The surface of bacterial ribonuclease H that this nanobody covers has two parts: an exposed β-strand, whose backbone is available for hydrogen bonding, and a neighbouring helical face that mixes nonpolar and charged side chains.

Target sequence: MRTSEEQSAADAEQESPTRSVVIYTDGACSGNPGPGGWGAVLRYGEHDKELYGGEARTTNNRMELMAAIMALEALKRPLSVRLHTDSTYVRNGITSWIHGWKRSGWRTRDRKPVKNADLWQRLDAIAARHDIEWRWVRGHNGDAGNERADALACRGRDEARAG

Starting nanobody: EVQLVESGGGVVQPGGSLRLSCAASGFTISDYVMYWYRQAAGIERELIASITYDGSTAYADSVKGRFTISRDNSENTMYLQMNSLRAEDTGLYYCVKQSGSIIGDVIRYSGPHWGQGTLVTVSS

Predicted starting complex, target first:
């Protein structure tokens, strides 16, 4: 005859497999330099978080980097991440340029800092905390997450211009 | 009112050590990602270290292995232990918090809140 204690072992629920956080990012800028904004949408299960910000004088490439940085920094613990961006600048940096930059101490052959080195170093540091699958998407592809990130980036840009 | 007050800067010889403190008030430091930045003359501000909600840390390559960020949640204070200091570490060191506000279902980041900075001079 089994005791009641053996029955309670069945209450140990199997945790759901670790789920990726799905992130959509975008940057926007009027001019180069000019007012710009960044936007991000973070999805994890049924939980959504939307982030945005802006700067009065920036570039599109800086706002694309900021979107990725701020989204990853918003994660409260190390996670598996699927991160979407339409930035070829971010793509080329992550897949190719960053390896040489780290070897060179973040300087060009002319001994000048790599362009946007401040943000690249910040992205490299925060990205190392997570297991990131980068997804390179076409801009304006009709995906609701991408469109929302674009809207947030534009909102950040427009608020930075006004204020 | 959010305040960040850095202290612990000073003059030190190469190879020496300093410990910087950032006393925070008006918010709970463990609820935010916190940062140390530095700025040398003629150079853009550089992120050198961060500490996240669960105490996880990240470092710039230029300071990795020499600097340690930490915090004491009971004192609401963040620290930067700087060892094996070099002349290129000279600069103004800032404690930084990202400021955001909730607008409906969206978080608007209004930009970082910066402390006043504490000066570190590594003189040969």
């Amino acid at each position: 005859m089994r005791t009641s204690e053996e029955q309670s072992a069945a209450d140990a629920e199997q945790e759901s497999p670790t789920r990726s956080v799905v992130i959509y990012t975008d940057g926007a800028c009027s001019g180069n330099p000019g007012p710009g904004g960044w936007g991000a949408v973070l999805r994890y299960g049924e939980h959504d978080k939307e982030l945005y910000g802006g700067e009065a004088r920036t570039t599109n490439n800086r706002m694309e980097l900021m979107a990725a940085i701020m989204a990853l920094e918003a994660l409260k613990r190390p996670l598996s991440v699927r991160l979407h961006t339409d930035s070829t600048y971010v793509r080329n940096g992550i897949t190719s340029w960053i390896h040489g930059w780290k070897r060179s101490g973040w300087r060009t052959r002319d001994r000048k800092p790599v362009k946007n080195a401040d943000l690249w170093q910040r992205l490299d540091a925060i990205a190392a905390r997570h297991d990131i699958e980068w997804r390179w998407v076409r801009g304006h592809n009709g995906d609701a997450g991408n469109e929302r990130a674009d809207a947030l980036a534009c909102r950040g840009r427009d608020e930075a211009r006004a204020g | 009112e959010v305040q960040l007050v850095e202290s612990g800067g000073g003059v030190v010889q190469p190879g020496g050590s300093l410990r910087l403190s950032c006393a925070a008030s008006g918010f709970t430091i463990s609820d935010y990602v916190m940062y140390w930045y530095r700025q040398a003359a003629g150079i853009e501000r550089e992120l050198i270290a961060s500490i996240t909600y669960d105490g996880s840390t990240a470092y710039a390559d230029s300071v990795k292995g020499r600097f340690t960020i930490s915090r004491d949640n009971s004192e609401n204070t963040m620290y930067l232990q700087m060892n094996s200091l070099r002349a290129e570490d000279t600069g103004l060191y800032y404690c930084v918090k990202q400021s955001g506000s909730i607008i409906g279902d969206v978080i608007r980041y209004s930009g970082p809140h910066w402390g006043q900075g504490t000066l570190v001079t590594v003189s040969s």

Every structure and binding outcome described here is computed rather than measured. Residues are numbered sequentially along each chain, not by an antibody scheme.

In the starting model, the binder's CDR3 loop pairs with the target strand at Glu50 and Tyr52. CDR1 faces target Glu73 and Arg122, while CDR2 reaches Lys76 and Arg129. Each step mutates the template, meaning the best design so far, which is initially the starting nanobody.

## Step 1: Y35D and Y109L

Binder Tyr35, in CDR1, hydrogen-bonds to target Glu73 and Arg122. Binder Tyr109, in CDR3, rests against target Trp38, Leu51 and Met70 and pairs with the Tyr52 backbone. With Y35D and Y109L, computed binding goes down sharply, and the model cannot place the binder reliably. Both aromatic rings are gone and an acid may now face Glu73, so either mutation could be responsible.

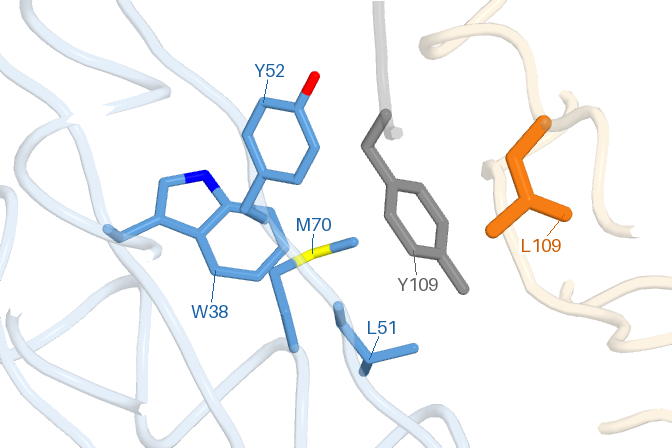
Y109L overlaid on the template's pose, with the old side chain gray, the new one orange, and target Trp38, Leu51, Tyr52 and Met70 blue. These views use one predicted model apiece and draw its polar contacts as dashes; some don't hold up in repeat predictions, and the text doesn't count them.

## Step 2: V106Y

Binder Val106, in CDR3, lies against target Glu50 and Tyr52. V106Y is predicted to impair binding severely, leaving no dependable pose. Small, β-branched valine suits a strand, and tyrosine may be too bulky for this space.

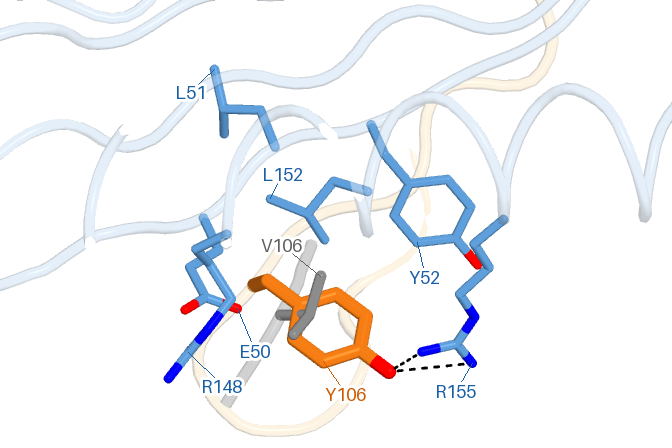
V106Y with target Glu50, Tyr52, Leu152 and Arg155.

## Step 3: A58T

A58T enlarges a CDR2 alanine that touches target Ala125. Computed binding is essentially unchanged, and the template keeps alanine. Threonine reaches target Arg129 as well as Ala125, suggesting that there is spare room here but little reward for filling it.

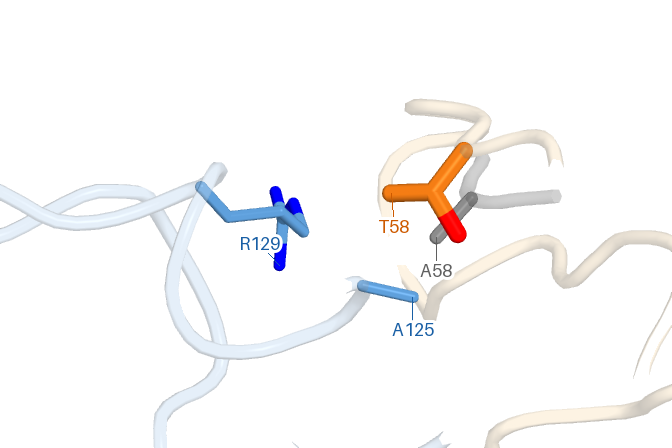
A58T with target Ala125 and Arg129.

## Step 4: Y53F and Q98R

Binder Tyr53, in CDR2, leans on target Leu75 and Lys76, while binder Gln98, in CDR3, meets target Met70. By the model, the design with Y53F and Q98R is far less likely to bind. Its placement is uncertain, and the cost of removing a hydroxyl cannot be separated from that of putting a long, charged side chain beside methionine.

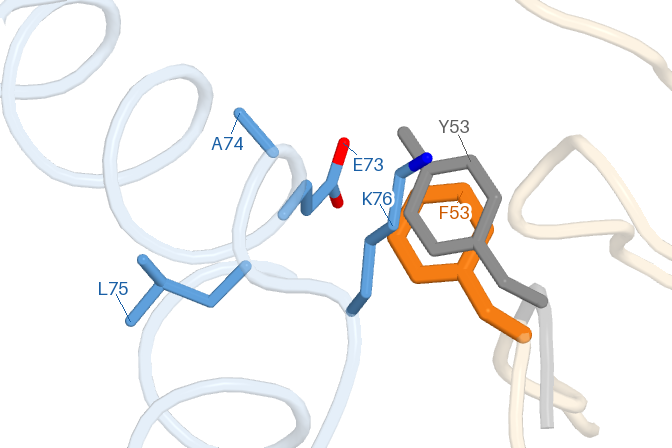
Y53F with target Glu73, Ala74, Leu75 and Lys76.

## Step 5: I107T

Binder Ile107, in CDR3, pairs its backbone with target Glu50 and Tyr52, and its side chain contacts Lys49 and Leu51. I107T is predicted to impair binding. Threonine retains the pairing and the Leu51 contact but no longer reaches Lys49. Its hydroxyl is probably a poor partner for the nonpolar leucine.

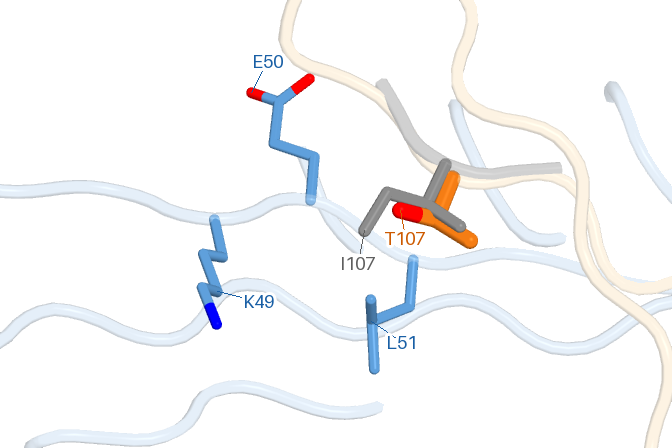
I107T with target Lys49, Glu50 and Leu51.

## Step 6: Y35F and S56R

Y35F removes the hydroxyl that bonds to target Glu73 and Arg122, and S56R replaces a CDR2 serine hydrogen-bonded to target Arg129. Computed binding goes down steeply, with no well-defined complex. The missing hydroxyl, repulsion between the new arginine and Arg129, or both could explain this.

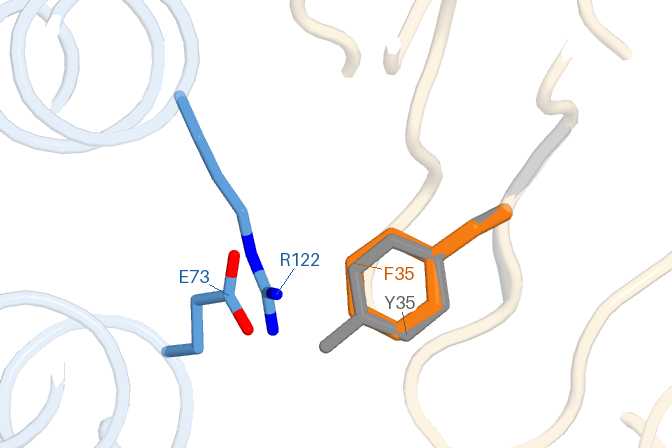
Y35F overlaid on the template's pose, with target Glu73 and Arg122.

## Step 7: Y35N

Y35N alone replaces the tyrosine linking target Glu73 and Arg122 with a short amide. The variant is much less likely to bind, by the model, and no trustworthy pose emerges. Polarity seems insufficient: asparagine can form hydrogen bonds, but lacks tyrosine's reach and broad ring.

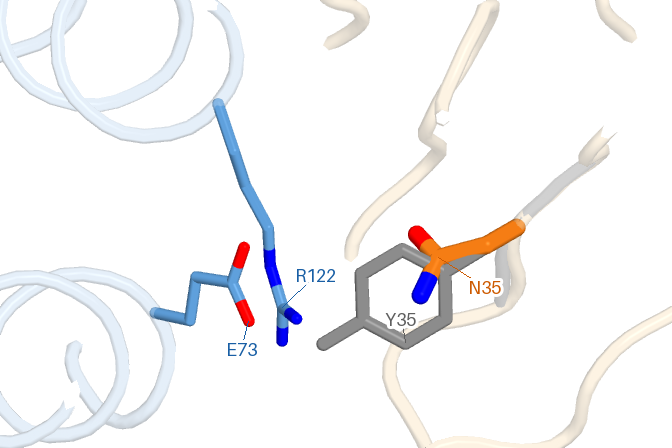
Y35N overlaid on the template's pose, with target Glu73 and Arg122.

## Step 8: D54G

Binder Asp54, in CDR2, forms a salt bridge with target Arg129. With D54G, computed binding goes up, and this variant becomes the template.

Glycine only grazes target Lys76, but the surrounding contacts shift. Binder Tyr53 leaves target Leu75 and hydrogen-bonds to the Ala74 backbone. Target Arg129 exchanges its contacts with binder Thr52 for a bond to the Thr57 backbone, and binder Tyr35 settles against target Arg122. Glycine's flexibility may allow a fit worth more than the salt bridge.

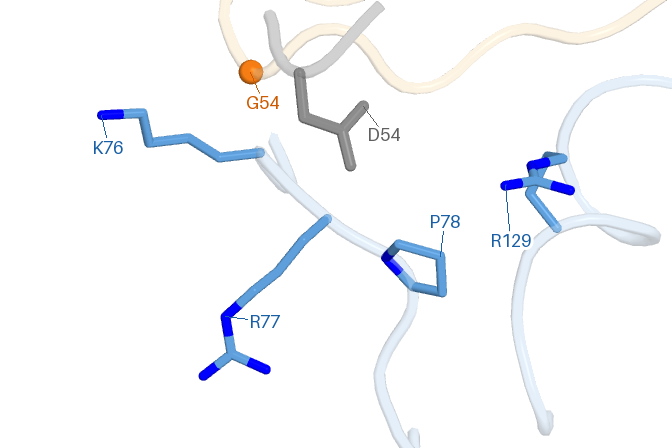
D54G with target Lys76, Arg77, Pro78 and Arg129.

## Step 9: Y35Q and Y59M

Binder Tyr35 now both bonds to and presses against target Glu73 and Arg122, whereas Tyr59 in CDR2 merely brushes target Ala125. Together, Y35Q and Y59M are predicted to impair binding greatly. Gln35 keeps only the hydrogen bond to Glu73, Met59 stays peripheral, and binder Gln98 loses target Met70. Position 35 is the likelier cause, although this pair does not isolate it.

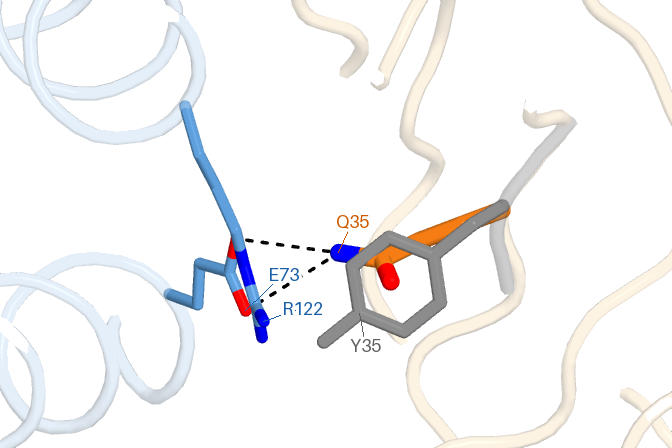
Y35Q with target Glu73 and Arg122.

## Step 10: I107V

I107V trims one carbon from the side chain touching target Lys49 and Leu51. Computed binding holds about level, so the template retains isoleucine. Valine preserves the backbone pairing and the Leu51 contact while losing Lys49, just as threonine does. The two have similar shapes, which points to polarity as threonine's likely problem.

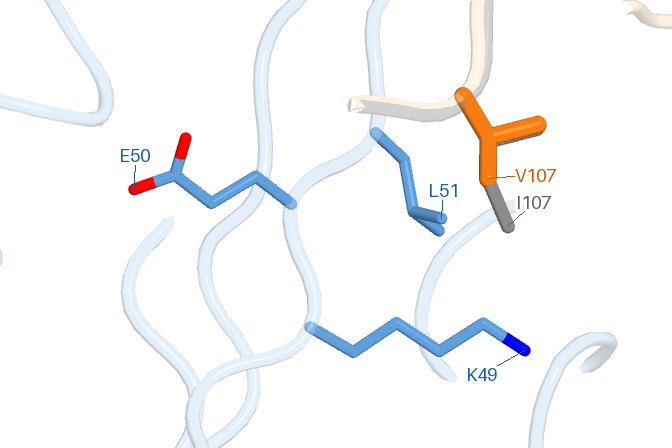
I107V with target Lys49, Glu50 and Leu51.

## Step 11: I107K and Y109W

I107K and Y109W alter two strand-pairing residues that both contact target Leu51, with the tyrosine also meeting Trp38 and Met70. The model finds this variant far less likely to bind and gives it no clear position. A charge beside leucine, an oversized ring, or both may disrupt the pairing.

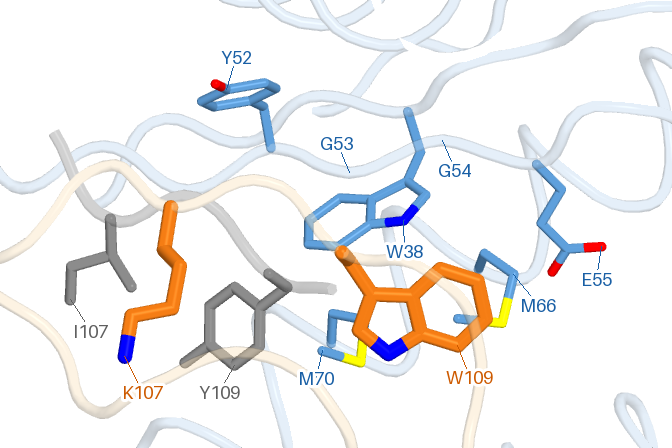
Y109W and I107K with target residues including Trp38, Tyr52, Met66 and Met70.

## Step 12: Y53R and I103L

Binder Tyr53 hydrogen-bonds to target Lys49 and the Ala74 backbone and lies along Lys76. Ile103, in CDR3, skims target Tyr52 and Arg155. Y53R and I103L are predicted to improve binding, and both enter the template.

Arg53 keeps the Ala74 bond and the Lys76 contact, despite the positive charges of both lysines nearby. Leu103 has only a glancing contact with Arg155, and binder Asp105 gains a backbone hydrogen bond with target Glu50. The extended strand pairing may help, but neither mutation can be credited alone.

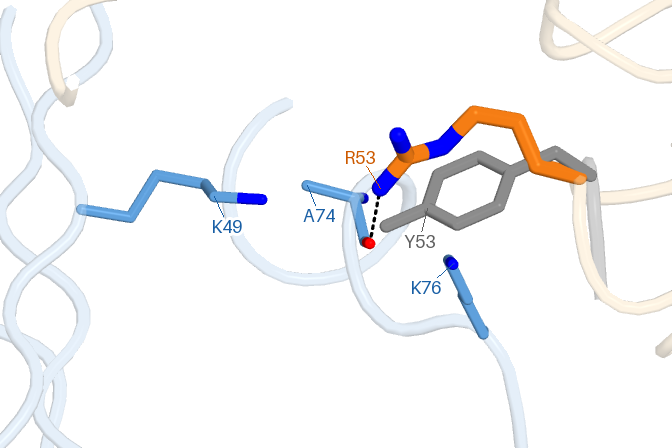
Y53R with target Lys49, Ala74 and Lys76.

## Step 13: R53F and I107V

R53F replaces the arginine bonded to the target's Ala74 backbone, while I107V shortens the side chain against target Leu51. Computed binding goes down markedly. Val107 keeps isoleucine's contacts, and Phe53 touches Ala74 and Lys76 without a hydrogen bond. Binder Thr52 and Asp105 also lose their bonds to the target backbone at Lys76 and Glu50, respectively. Since valine is tolerated in step 10, suspicion falls on phenylalanine.

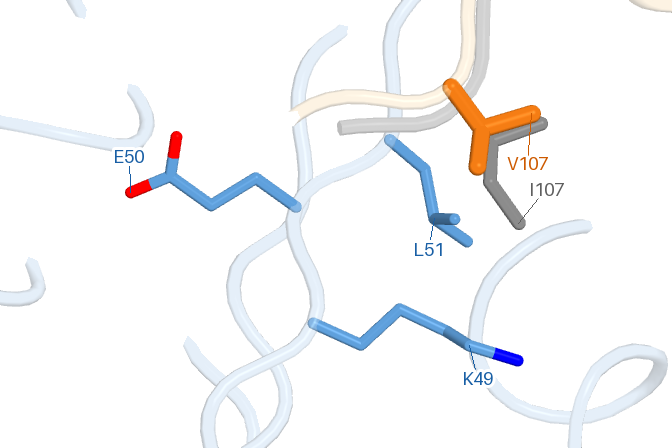
I107V with target Lys49, Glu50 and Leu51.

## Step 14: R53F

R53F on its own removes a side chain that bonds to target Ala74 and carries positive charge near Lys49 and Lys76. It is predicted to impair binding strongly. The ring contacts Ala74 and Lys76, but the Ala74 bond disappears, as does the bond from binder Thr52 to Lys76. Donating a hydrogen bond, which tyrosine and arginine can both do, appears to matter more than relieving charge repulsion.

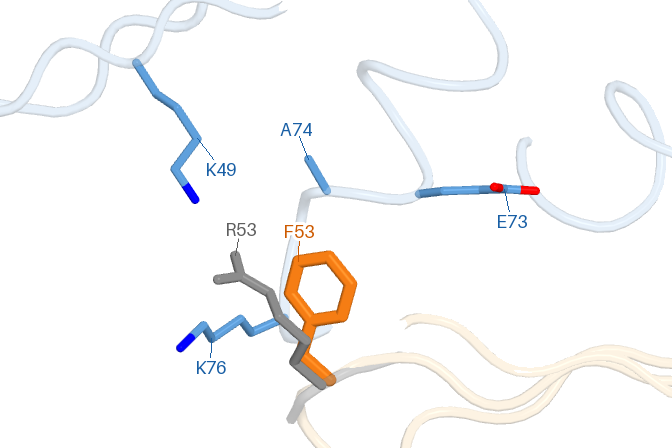
R53F with target Lys49, Glu73, Ala74 and Lys76.

## Step 15: R53F and G54D

Here R53F, at the residue bonded to target Ala74, accompanies G54D, which restores aspartate where glycine lightly touches target Lys76. The result is much less likely to bind, by the model. Phe53 rests on target Leu75 and Lys76, and Asp54 just reaches Pro78 without regaining its salt bridge. Binder Thr52, Ala58 and Asp61 lose interactions with target Lys76, Ala125 and Lys102, respectively, suggesting a wider displacement around CDR2.

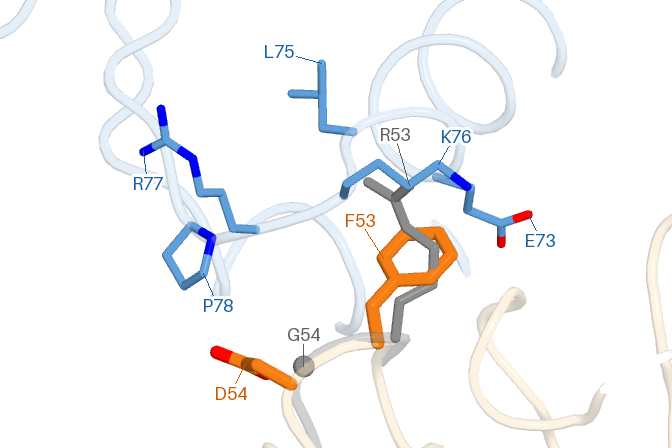
R53F and G54D, with the template overlaid on the new pose, beside target Leu75, Lys76 and Pro78.

## Step 16: Y35I and S56G

Y35I changes the partner of target Glu73 and Arg122, and S56G removes a side chain now only loosely touching target Lys76, Arg77, Pro78 and Arg129. Computed binding goes far down, and the pose is unresolved. Isoleucine cannot supply tyrosine's side-chain hydrogen bonds, a plausible cause, though glycine may contribute.

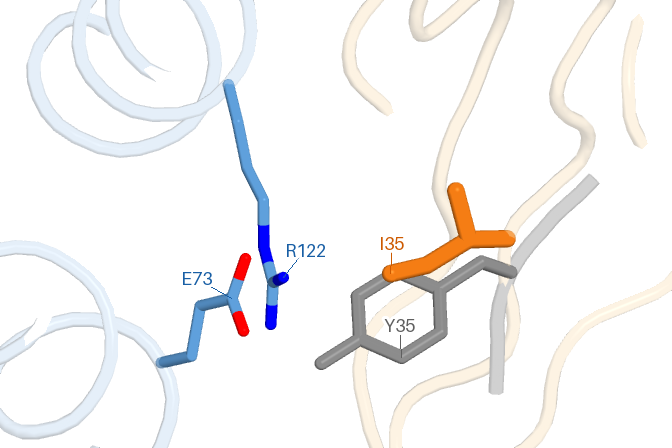
Y35I with target Glu73 and Arg122.

## Step 17: G100R and I107V

Binder Gly100, in CDR3, has no consistent contact with the target, while Ile107 pairs with the target strand and touches Leu51. With G100R and I107V, the design is more likely to bind, by the model, and becomes the template. Val107 makes the same contacts and Arg100 finds no stable partner, so the contacts do not explain the gain.

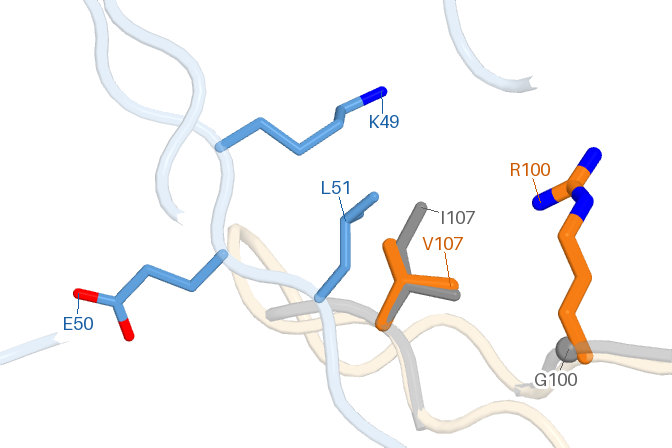
I107V and G100R with target Lys49, Glu50 and Leu51.

## Step 18: Y109R

Y109R puts a charged side chain in place of the ring nestled against target Trp38, Leu51 and Met70. This is predicted to impair binding severely, and the model settles on no convincing complex. Arginine's charged tip is probably costly to bury in this nonpolar patch.

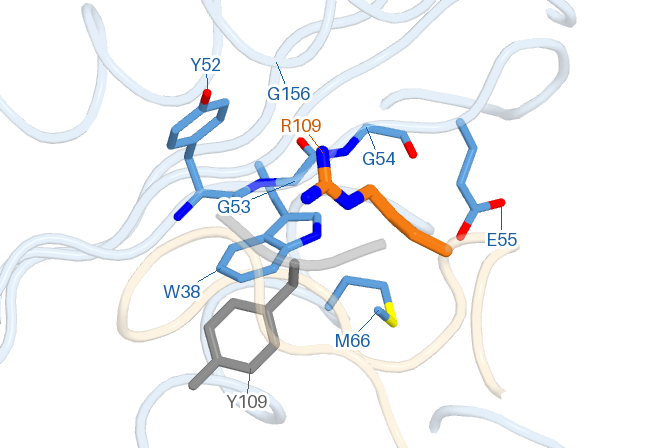
Y109R overlaid on the template's pose, with target residues including Trp38, Tyr52 and Met66.

## The resulting design

The best design overall comes from step 17. It carries Y53R, D54G, G100R, I103L and I107V, and by the model it is far more likely to bind than the starting nanobody, with a confidently predicted interface.

Final sequence: EVQLVESGGGVVQPGGSLRLSCAASGFTISDYVMYWYRQAAGIERELIASITRGGSTAYADSVKGRFTISRDNSENTMYLQMNSLRAEDTGLYYCVKQSRSILGDVVRYSGPHWGQGTLVTVSS

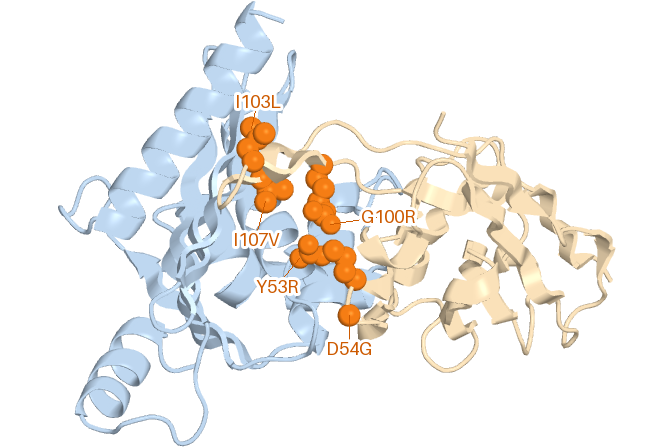
The whole final complex, with the target pale blue, the binder pale orange, and side chains that differ from the start as orange spheres.

## What this target wants from a binder

Along the target strand, the predictions favor backbone pairing of binder residues 105, 107 and 109 with Glu50 and Tyr52. They prefer compact valine at 106, nonpolar isoleucine or valine at 107, and tyrosine at 109 against target Trp38, Leu51 and Met70. Binder Arg108 adds a salt bridge to target Glu159, though no step tests its worth.

On the helical face, they favor binder Tyr35, whose ring and hydroxyl together engage target Glu73 and Arg122. In CDR2 they favor a long hydrogen-bond donor at 53 that reaches the target's Ala74 backbone, followed by glycine at 54.

The changes to avoid, by the model, are replacing either Tyr35 or Tyr109, adding a bulky ring at 106, making 107 polar, and putting phenylalanine at 53.